# Fitting a minibinder to a PTS EIIA type-2 domain

The site on this target, a PTS EIIA type-2 domain-containing protein from Spirochaetia, posed a problem of mixed chemistry. Nonpolar side chains on its helices and loops lay among charged residues and exposed backbone groups. A binder had to cover the former while leaving the latter in water or supplying them with partners.

Target sequence: MELQELLTSNSVFRYEQRSDDKLEFMKDMLGRTLNGTAMQPNLEKIWEGLREREVSMSTGIGLGVAIPHCSSEWVEDVIVSLAVLGEPLEFQAVDDEPVQIVVLLLMPRNRFDRHIKTLASIARMFNDESFRKKIVGASDEEQIFELIQSFQDPAKEQ

Starting 64-residue minibinder: NDHEGDKLAVRIRLIDGIYALYIVRVSKKGKETPHDYHKVAFTKKFAEKFLKRFEELVKKLEAQ

Here is the predicted structure of the unmutated complex.
């Protein structure tokens, strides 16, 4: 699973209090994601792309999950991060349900096939209800990261 | 100019049980180039809702 390979323990965040606005949340999450990386000076330019993508059509894919994403010339290598929200956040998702699991994906430009496959891989992982419940119920970021790393596709457990 | 007469179209790929919806620009000669905006739906039901929203977005993009 591409998320298992891309995610680092430093890129898992818990938000105990609800943000009132998805764009304010997304910018804060972006800042935490880029902190300490070579792309940190490009935060505002990357934010422009991320915001523009989200306002065109919500990245809330249903079942309490959103995958904010963009491709940007200011992104040098693929970056992902994961946030788990203690309070559900309105995201205008396709099923009209608020979101508690947010995966941020930043991709360099001209990587369309990798981008779409990575998005599909993330969506597949969080399509599992038991797994989503474990993630939302986790006590801290370390436990969330371990759940991600130990995920096995239920169709392949047999 | 270089985009005059081009059309936007929705494409669907099935990737490991996930419906991935995306927009392509189709030139007058039929060459397709991906549009980076919209790429993923979960299930067939959500893909159908996404398709309606994608069609609205395509109309907005073509009006520009």
């Amino acid at each position: 699973m591409e998320l298992q390979e891309l995610l680092t323990s430093n890129s898992v965040f818990r938000y105990e209090q609800r943000s009132d606005d998805k764009l304010e949340f997304m910018k804060d999450m972006l800042g935490r994601t880029l902190n300490g990386t070579a792309m940190q000076p490009n935060l505002e330019k990357i934010w422009e792309g991320l915001r523009e993508r989200e306002v065109s059509m919500s990245t809330g894919i249903g079942l309490g999950v959103a995958i904010p994403h963009c491709s940007s010339e200011w992104v040098e290598d693929v970056i992902v991060s994961l946030a788990v929200l203690g309070e559900p956040l309105e995201f205008q998702a396709v099923d009209d349900e608020p979101v508690q699991i947010v995966v941020l994906l930043l991709m360099p430009r001209n990587r369309f096939d990798r981008h779409i496959k990575t998005l599909a891989s993330i969506a597949r992982m969080f399509n599992d209800e038991s797994f989503r419940k474990k993630i939302v119920g986790a006590s801290d970021e370390e436990q969330i990261f371990e759940l991600i790393q130990s995920f096995q596709d239920p169709a392949k457990e047999q | 100019n270089d985009h005059e007469g081009d059309k936007l179209a929705v494409r669907i790929r099935l990737i490991d049980g996930i419906y991935a919806l995306y927009i392509v620009r189709v030139s007058k000669k039929g060459k397709e180039t991906p549009h980076d905006y919209h790429k993923v739906a979960f299930t067939k039901k959500f893909a159908e809702k996404f398709l309606k929203r994608f069609e609205e977005l395509v109309k907005k993009l073509e009006a520009q």

All structures and binding effects were predicted by computation, not measured. Each mutant was made from and compared with the reference, meaning the best design up to that point. Mutations always refer to the binder.

## Mutant 1: R13Y and P34I

Checked in silico, R13Y with P34I looked like a severe downgrade. In the binder's first strand, R13 had formed a salt bridge with target D113, while P34 in its third strand had rested against target F112. The mutant could not be placed reliably on the target, so its contacts were unknown and neither mutation could be blamed alone.

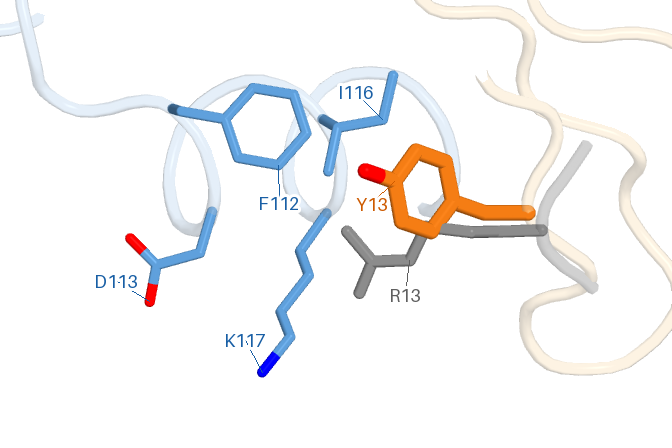
R13Y beside target F112, D113, I116 and K117, with the old side chain gray, the new one orange and target residues blue. Here and below, any dashes link polar atoms that lie close in one sampled model; some don't hold up in repeat predictions, and the text doesn't count them.

## Mutant 2: Y37Q

Of the reference and the Y37Q variant, neither was predicted to be the better binder. This loop position kept its backbone hydrogen bond to target R53, but exchanged the ring's packing on that arginine for a hydrogen bond to the backbone of target S71. Loss and gain may have cancelled, and the starting design remained the reference.

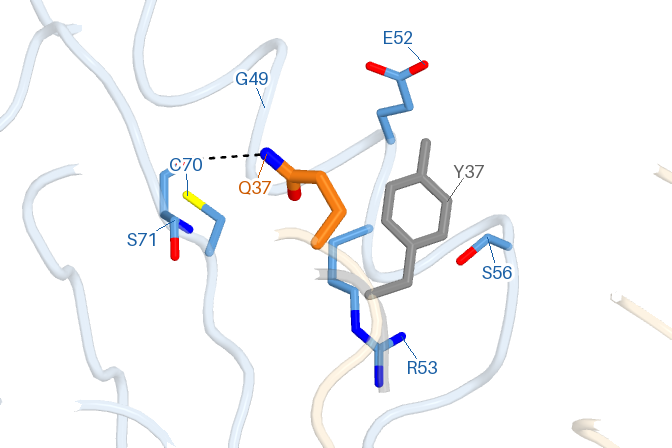
Y37Q with target R53, S56, C70 and S71.

## Mutant 3: T43N

For T43N, the predicted consequence was improved binding. The loop threonine had only grazed target N127, and asparagine found no steady partner, so local contacts did not explain the gain. Elsewhere, binder H38 gained backbone hydrogen bonds to target R53 and H69 and packing on target F112, while binder I15 and K39 lost some packing. T43N was carried forward.

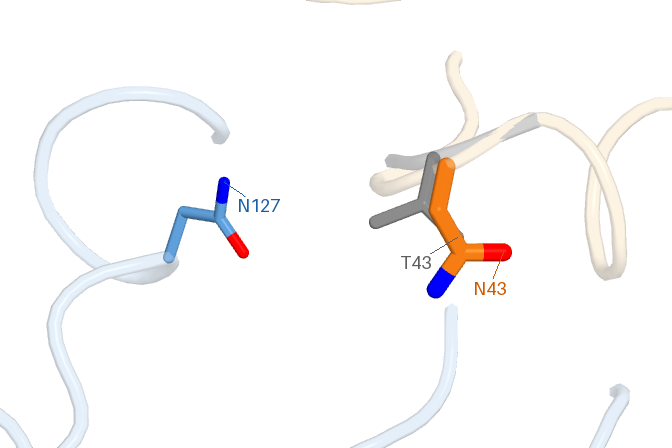
T43N near target N127.

## Mutant 4: Y22R and F46L

As for Y22R with F46L, this mutant was predicted to bind more loosely. In the second strand, Y22R traded aromatic packing on target F112 and I116 for a salt bridge with target D113. In the helix, F46L kept target V94 and D95 but lost L63. The new charge pair apparently did not repay the lost nonpolar contact, and both mutations were dropped.

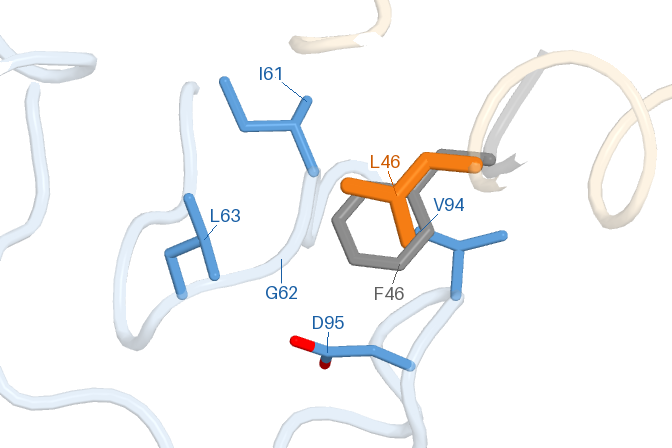
F46L with target I61, G62, L63, V94 and D95.

## Mutant 5: Y37Q

Made on the T43N reference, the Y37Q variant was predicted to bind better. Here tyrosine had only lain against target S56. Glutamine packed against target C70 and S71, hydrogen-bonded to the S71 backbone and used its own backbone to bond to target R53. The pose shifted, giving binder D36 hydrogen bonds to target S71 and N110, while binder H38 exchanged its recent contacts for a bond to target S56. The value of Y37Q thus seemed to depend on its background, and it joined the reference.

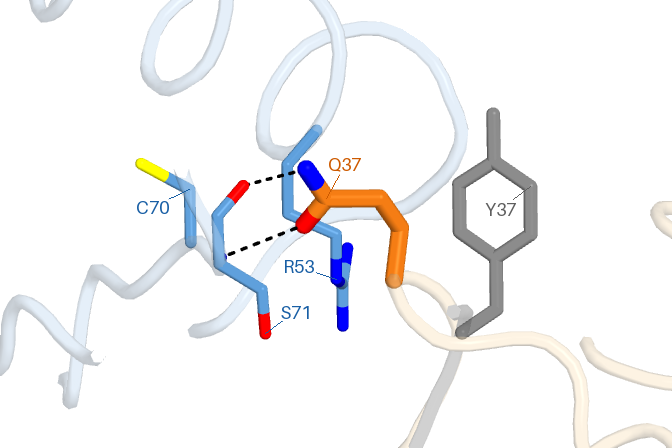
Y37Q with target R53, C70 and S71, the old binder superimposed on the new pose.

## Mutant 6: F46L

Against the target, F46L alone made for a far worse predicted binder. Phenylalanine had spanned two target loops, at G62 and L63 and at V94 and D95. Leucine merely brushed target I61, V94 and D95, and the binder shifted. Bridging these loops probably required the broad ring, so F46 stayed.

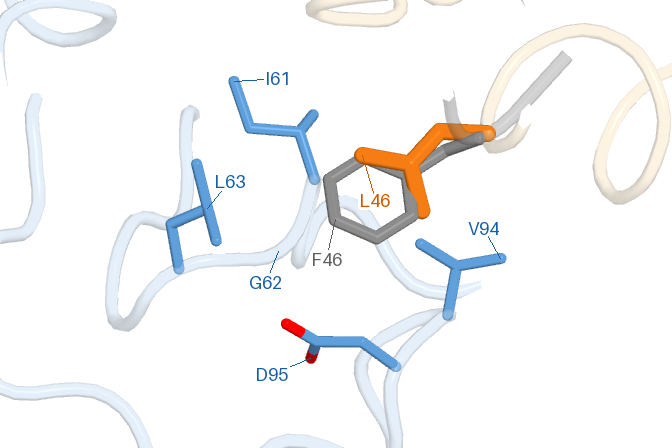
F46L among target I61, G62, L63, V94 and D95.

## Mutant 7: D36L

In silico, D36L looked like a large downgrade. The loop aspartate had made a salt bridge with target R109, a hydrogen bond to the backbone of target N110 and a backbone hydrogen bond to target S71. Leucine, lacking a charge or polar tip, held no steady contact. The pose moved, neighboring binder Q37 changed partners, and the mutation was discarded.

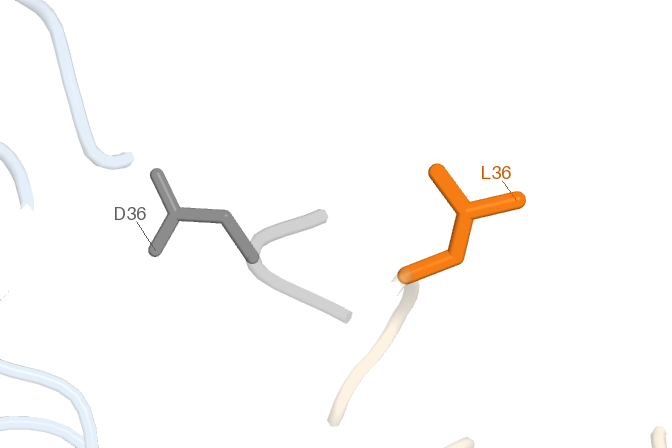
D36L with the old binder superimposed on the new pose and no target residue near enough to draw.

## Mutant 8: I18V

Between the reference and the I18V variant, the prediction favored neither. From the second strand, isoleucine had covered A120, A123 and R124 on a target helix. Valine, one carbon smaller, gave up only A123, which suggested that this contact was dispensable. The reference kept I18.

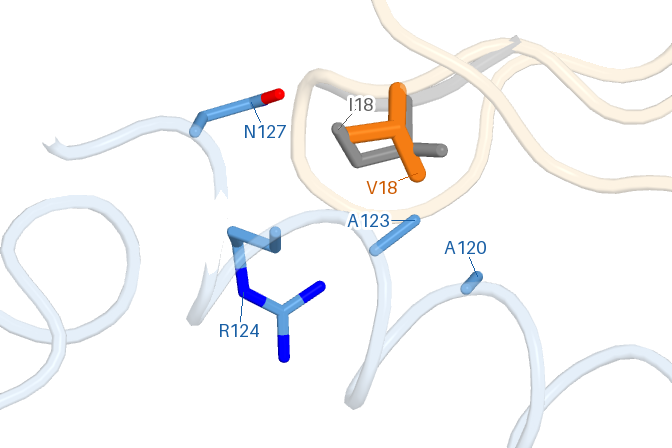
I18V facing target A120, A123, R124 and N127.

## Mutant 9: R13Q and K39R

With R13Q and K39R together, predicted binding worsened. R13Q removed the salt bridge to target D113. In the fourth strand, K39R preserved the backbone bonds and most packing, and added a hydrogen bond to target S71, but lost the bond to target H115 and contact with target I116. Either change could have been responsible, and neither was kept.

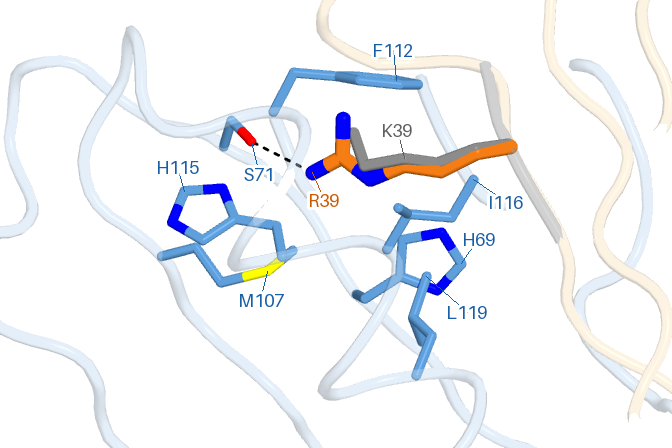
K39R with target H69, S71, F112, H115, I116 and L119.

## Mutant 10: I18Y

As for I18Y, modelled binding was much looser. Tyrosine reached target N127 and hydrogen-bonded to it, but left target A120, while binder N43 lost the packing it had by then acquired on N127. Since valine had been tolerated, the ring was probably too bulky to sit closely against this helix. The reference was unchanged.

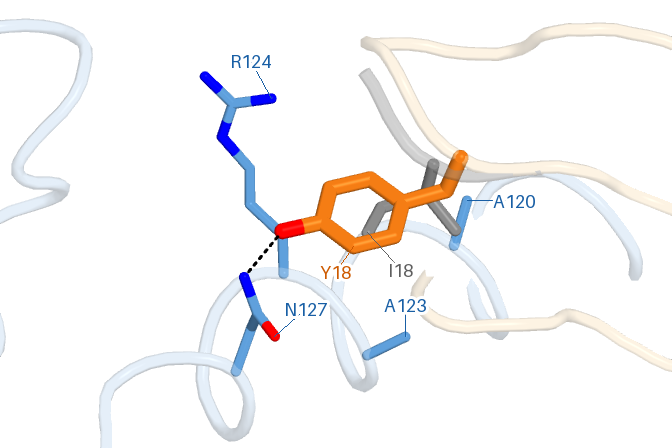
I18Y facing target A120, A123, R124 and N127.

## Mutant 11: D16E

The D16E variant was predicted to bind about as well as the reference. The loop aspartate had offered target R124 packing and a backbone hydrogen bond, whereas the longer glutamate formed salt bridges with target R124 and K156. Competition from water may have limited their worth. D16E was not adopted.

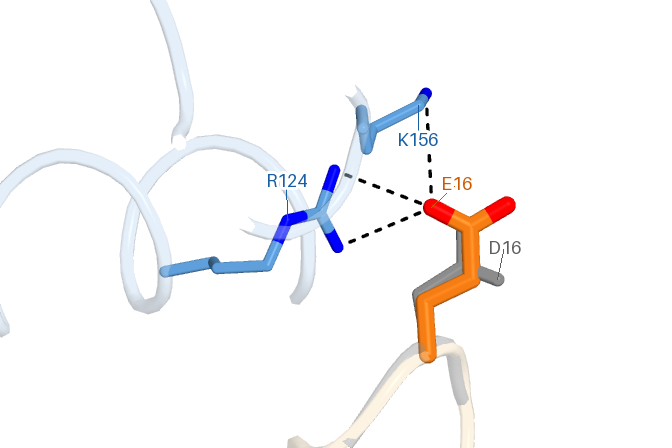
D16E with target R124 and K156.

## Mutant 12: D36A

Against the target, D36A made for a worse binder in the model. Alanine retained none of the aspartate's links to target S71, R109 and N110. A side chain this small was unlikely to crowd anything, which pointed to the missing carboxylate as a cost shared with D36L. D36 stayed.

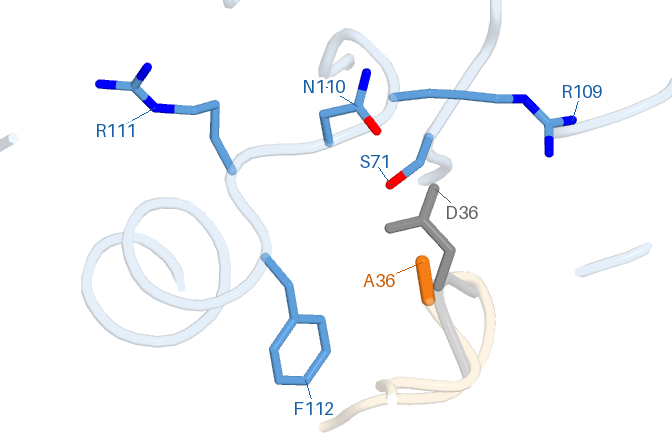
D36A with target S71, R109, N110, R111 and F112.

## Mutant 13: H38N and K39H

Checked computationally, H38N with K39H looked like a wash. Binder N38 took over the backbone bonds to target R53 and H69 from position 39, and also bonded to target H115. Binder H39 left the lysine's seat around target F112 and L119 for target R53 and T59. This rearrangement may have offset the loss of two hydrogen bonds from binder D36. The pair was not retained.

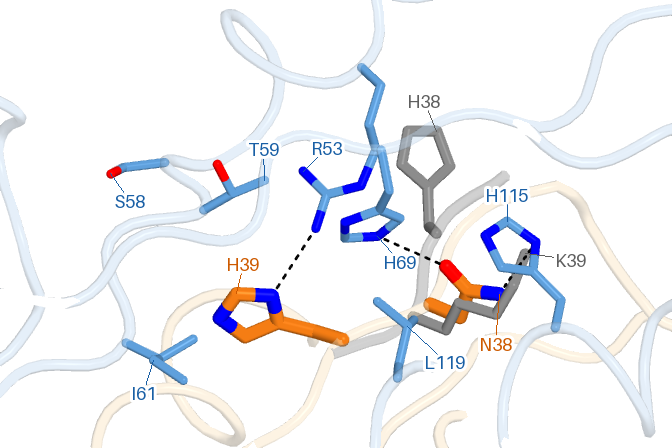
H38N and K39H with target R53, T59, H69, H115 and L119.

## Mutant 14: Y22N and Q37R

Of the reference and the variant carrying Y22N and Q37R, the better predicted binder was the reference, by far. Y22N removed the ring covering target F112 and I116, and Q37R replaced the amide bonded to target S71 with a positive charge near target R53. Both were plausible liabilities, but no dependable pose emerged to distinguish them. Both were discarded.

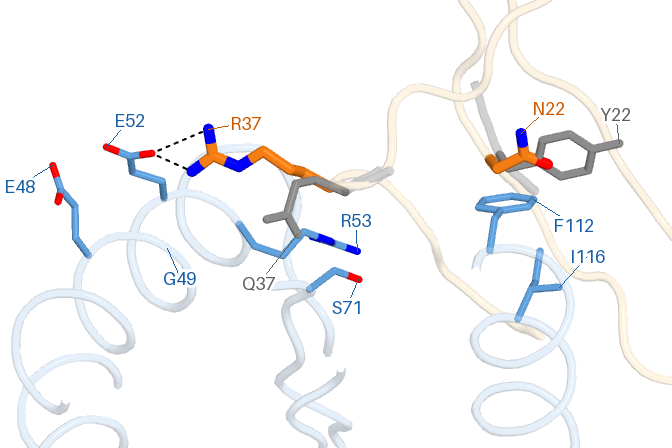
Y22N and Q37R with target E52, R53, S71, F112 and I116.

## Mutant 15: I18L and D36V

For I18L with D36V, the computed consequence was much weaker binding. Leucine preserved packing on target A120, A123 and R124, whereas valine lost the aspartate's polar contacts and only skimmed target R53. Earlier results at position 36 made D36V the likelier cause, although I18L was never tested alone. The reference stood.

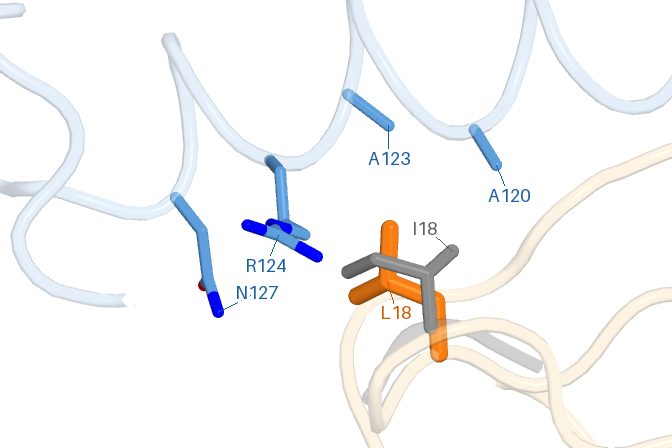
I18L facing target A120, A123, R124 and N127.

## Mutant 16: H38Y and V40L

As for H38Y with V40L, this mutant was predicted to bind more tightly. Both sat in the fourth strand. Tyrosine gave up the histidine's hydrogen bond to target S56 and made only glancing contact. Leucine extended the valine's packing from target M57 to T59 and I61, and binder F42 also gained contact with I61. Fuller coverage of this loop was a plausible explanation, but neither mutation was isolated. Both entered the reference.

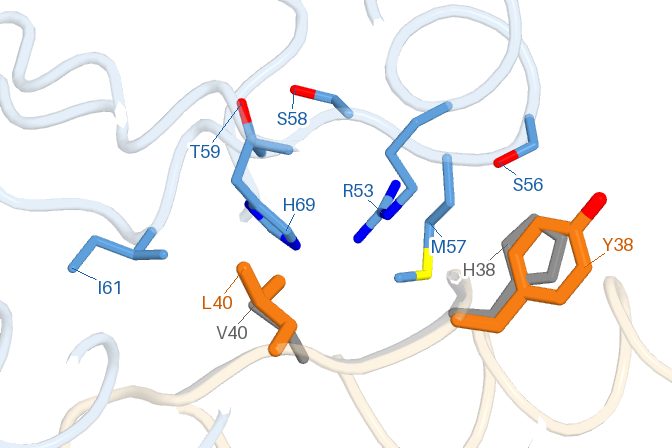
H38Y and V40L with target R53, S56, M57, T59 and I61.

## Mutant 17: P34L

The P34L variant was predicted to bind far worse. Like proline, leucine lay against target F112, but the pose shifted and binder D36 lost its bonds to target S71 and R109. Proline's constrained backbone may have positioned the following loop, an inference also consistent with the mutant containing P34I. P34 was retained.

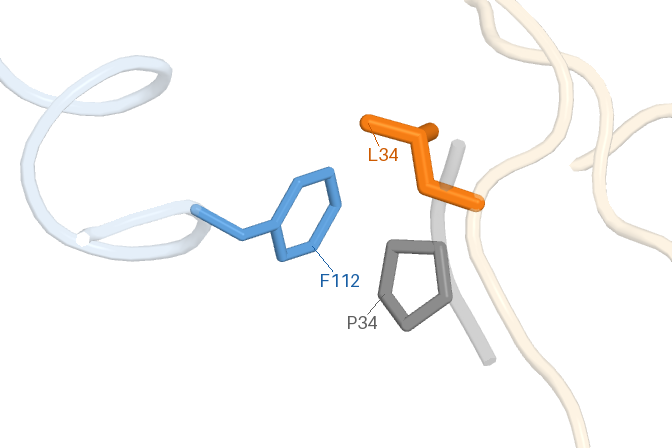
P34L beside target F112.

## The design with Y37Q, H38Y, V40L and T43N

The best design overall was mutant 16, which was predicted to bind far better than the start and had a confidently modelled interface.

Final sequence: NDHEGDKLAVRIRLIDGIYALYIVRVSKKGKETPHDQYKLAFNKKFAEKFLKRFEELVKKLEAQ

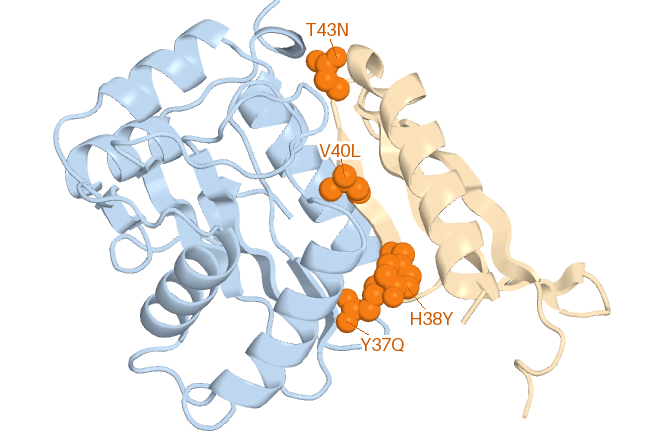
The final complex, with the target pale blue, the binder pale orange and side chains that differ from the start as orange spheres.

## What the predictions favored

The predictions favored broad nonpolar coverage of the target loops. Binder F46 needed its ring across target L63 and V94, while binder L40, F42, F50 and F54 together covered target M57 and I61. Against the helix at target A120, position 18 suited a compact, branched isoleucine or valine. Binder Y22 and P34 covered target F112, with binder K39 alongside and binder R13 paired with target D113. Of those four positions, only 34 was tested alone.

The favored polar contacts came from aspartate at binder position 36, facing target R109 and N110, and glutamine at 37, facing target S71. That glutamine helped only once binder N43 was present.

The changes to avoid, on these predictions, were a nonpolar residue at 36, leucine at 46, a bulky ring at 18 and loss of proline at 34. Added salt bridges gave no predicted advantage where they replaced existing packing.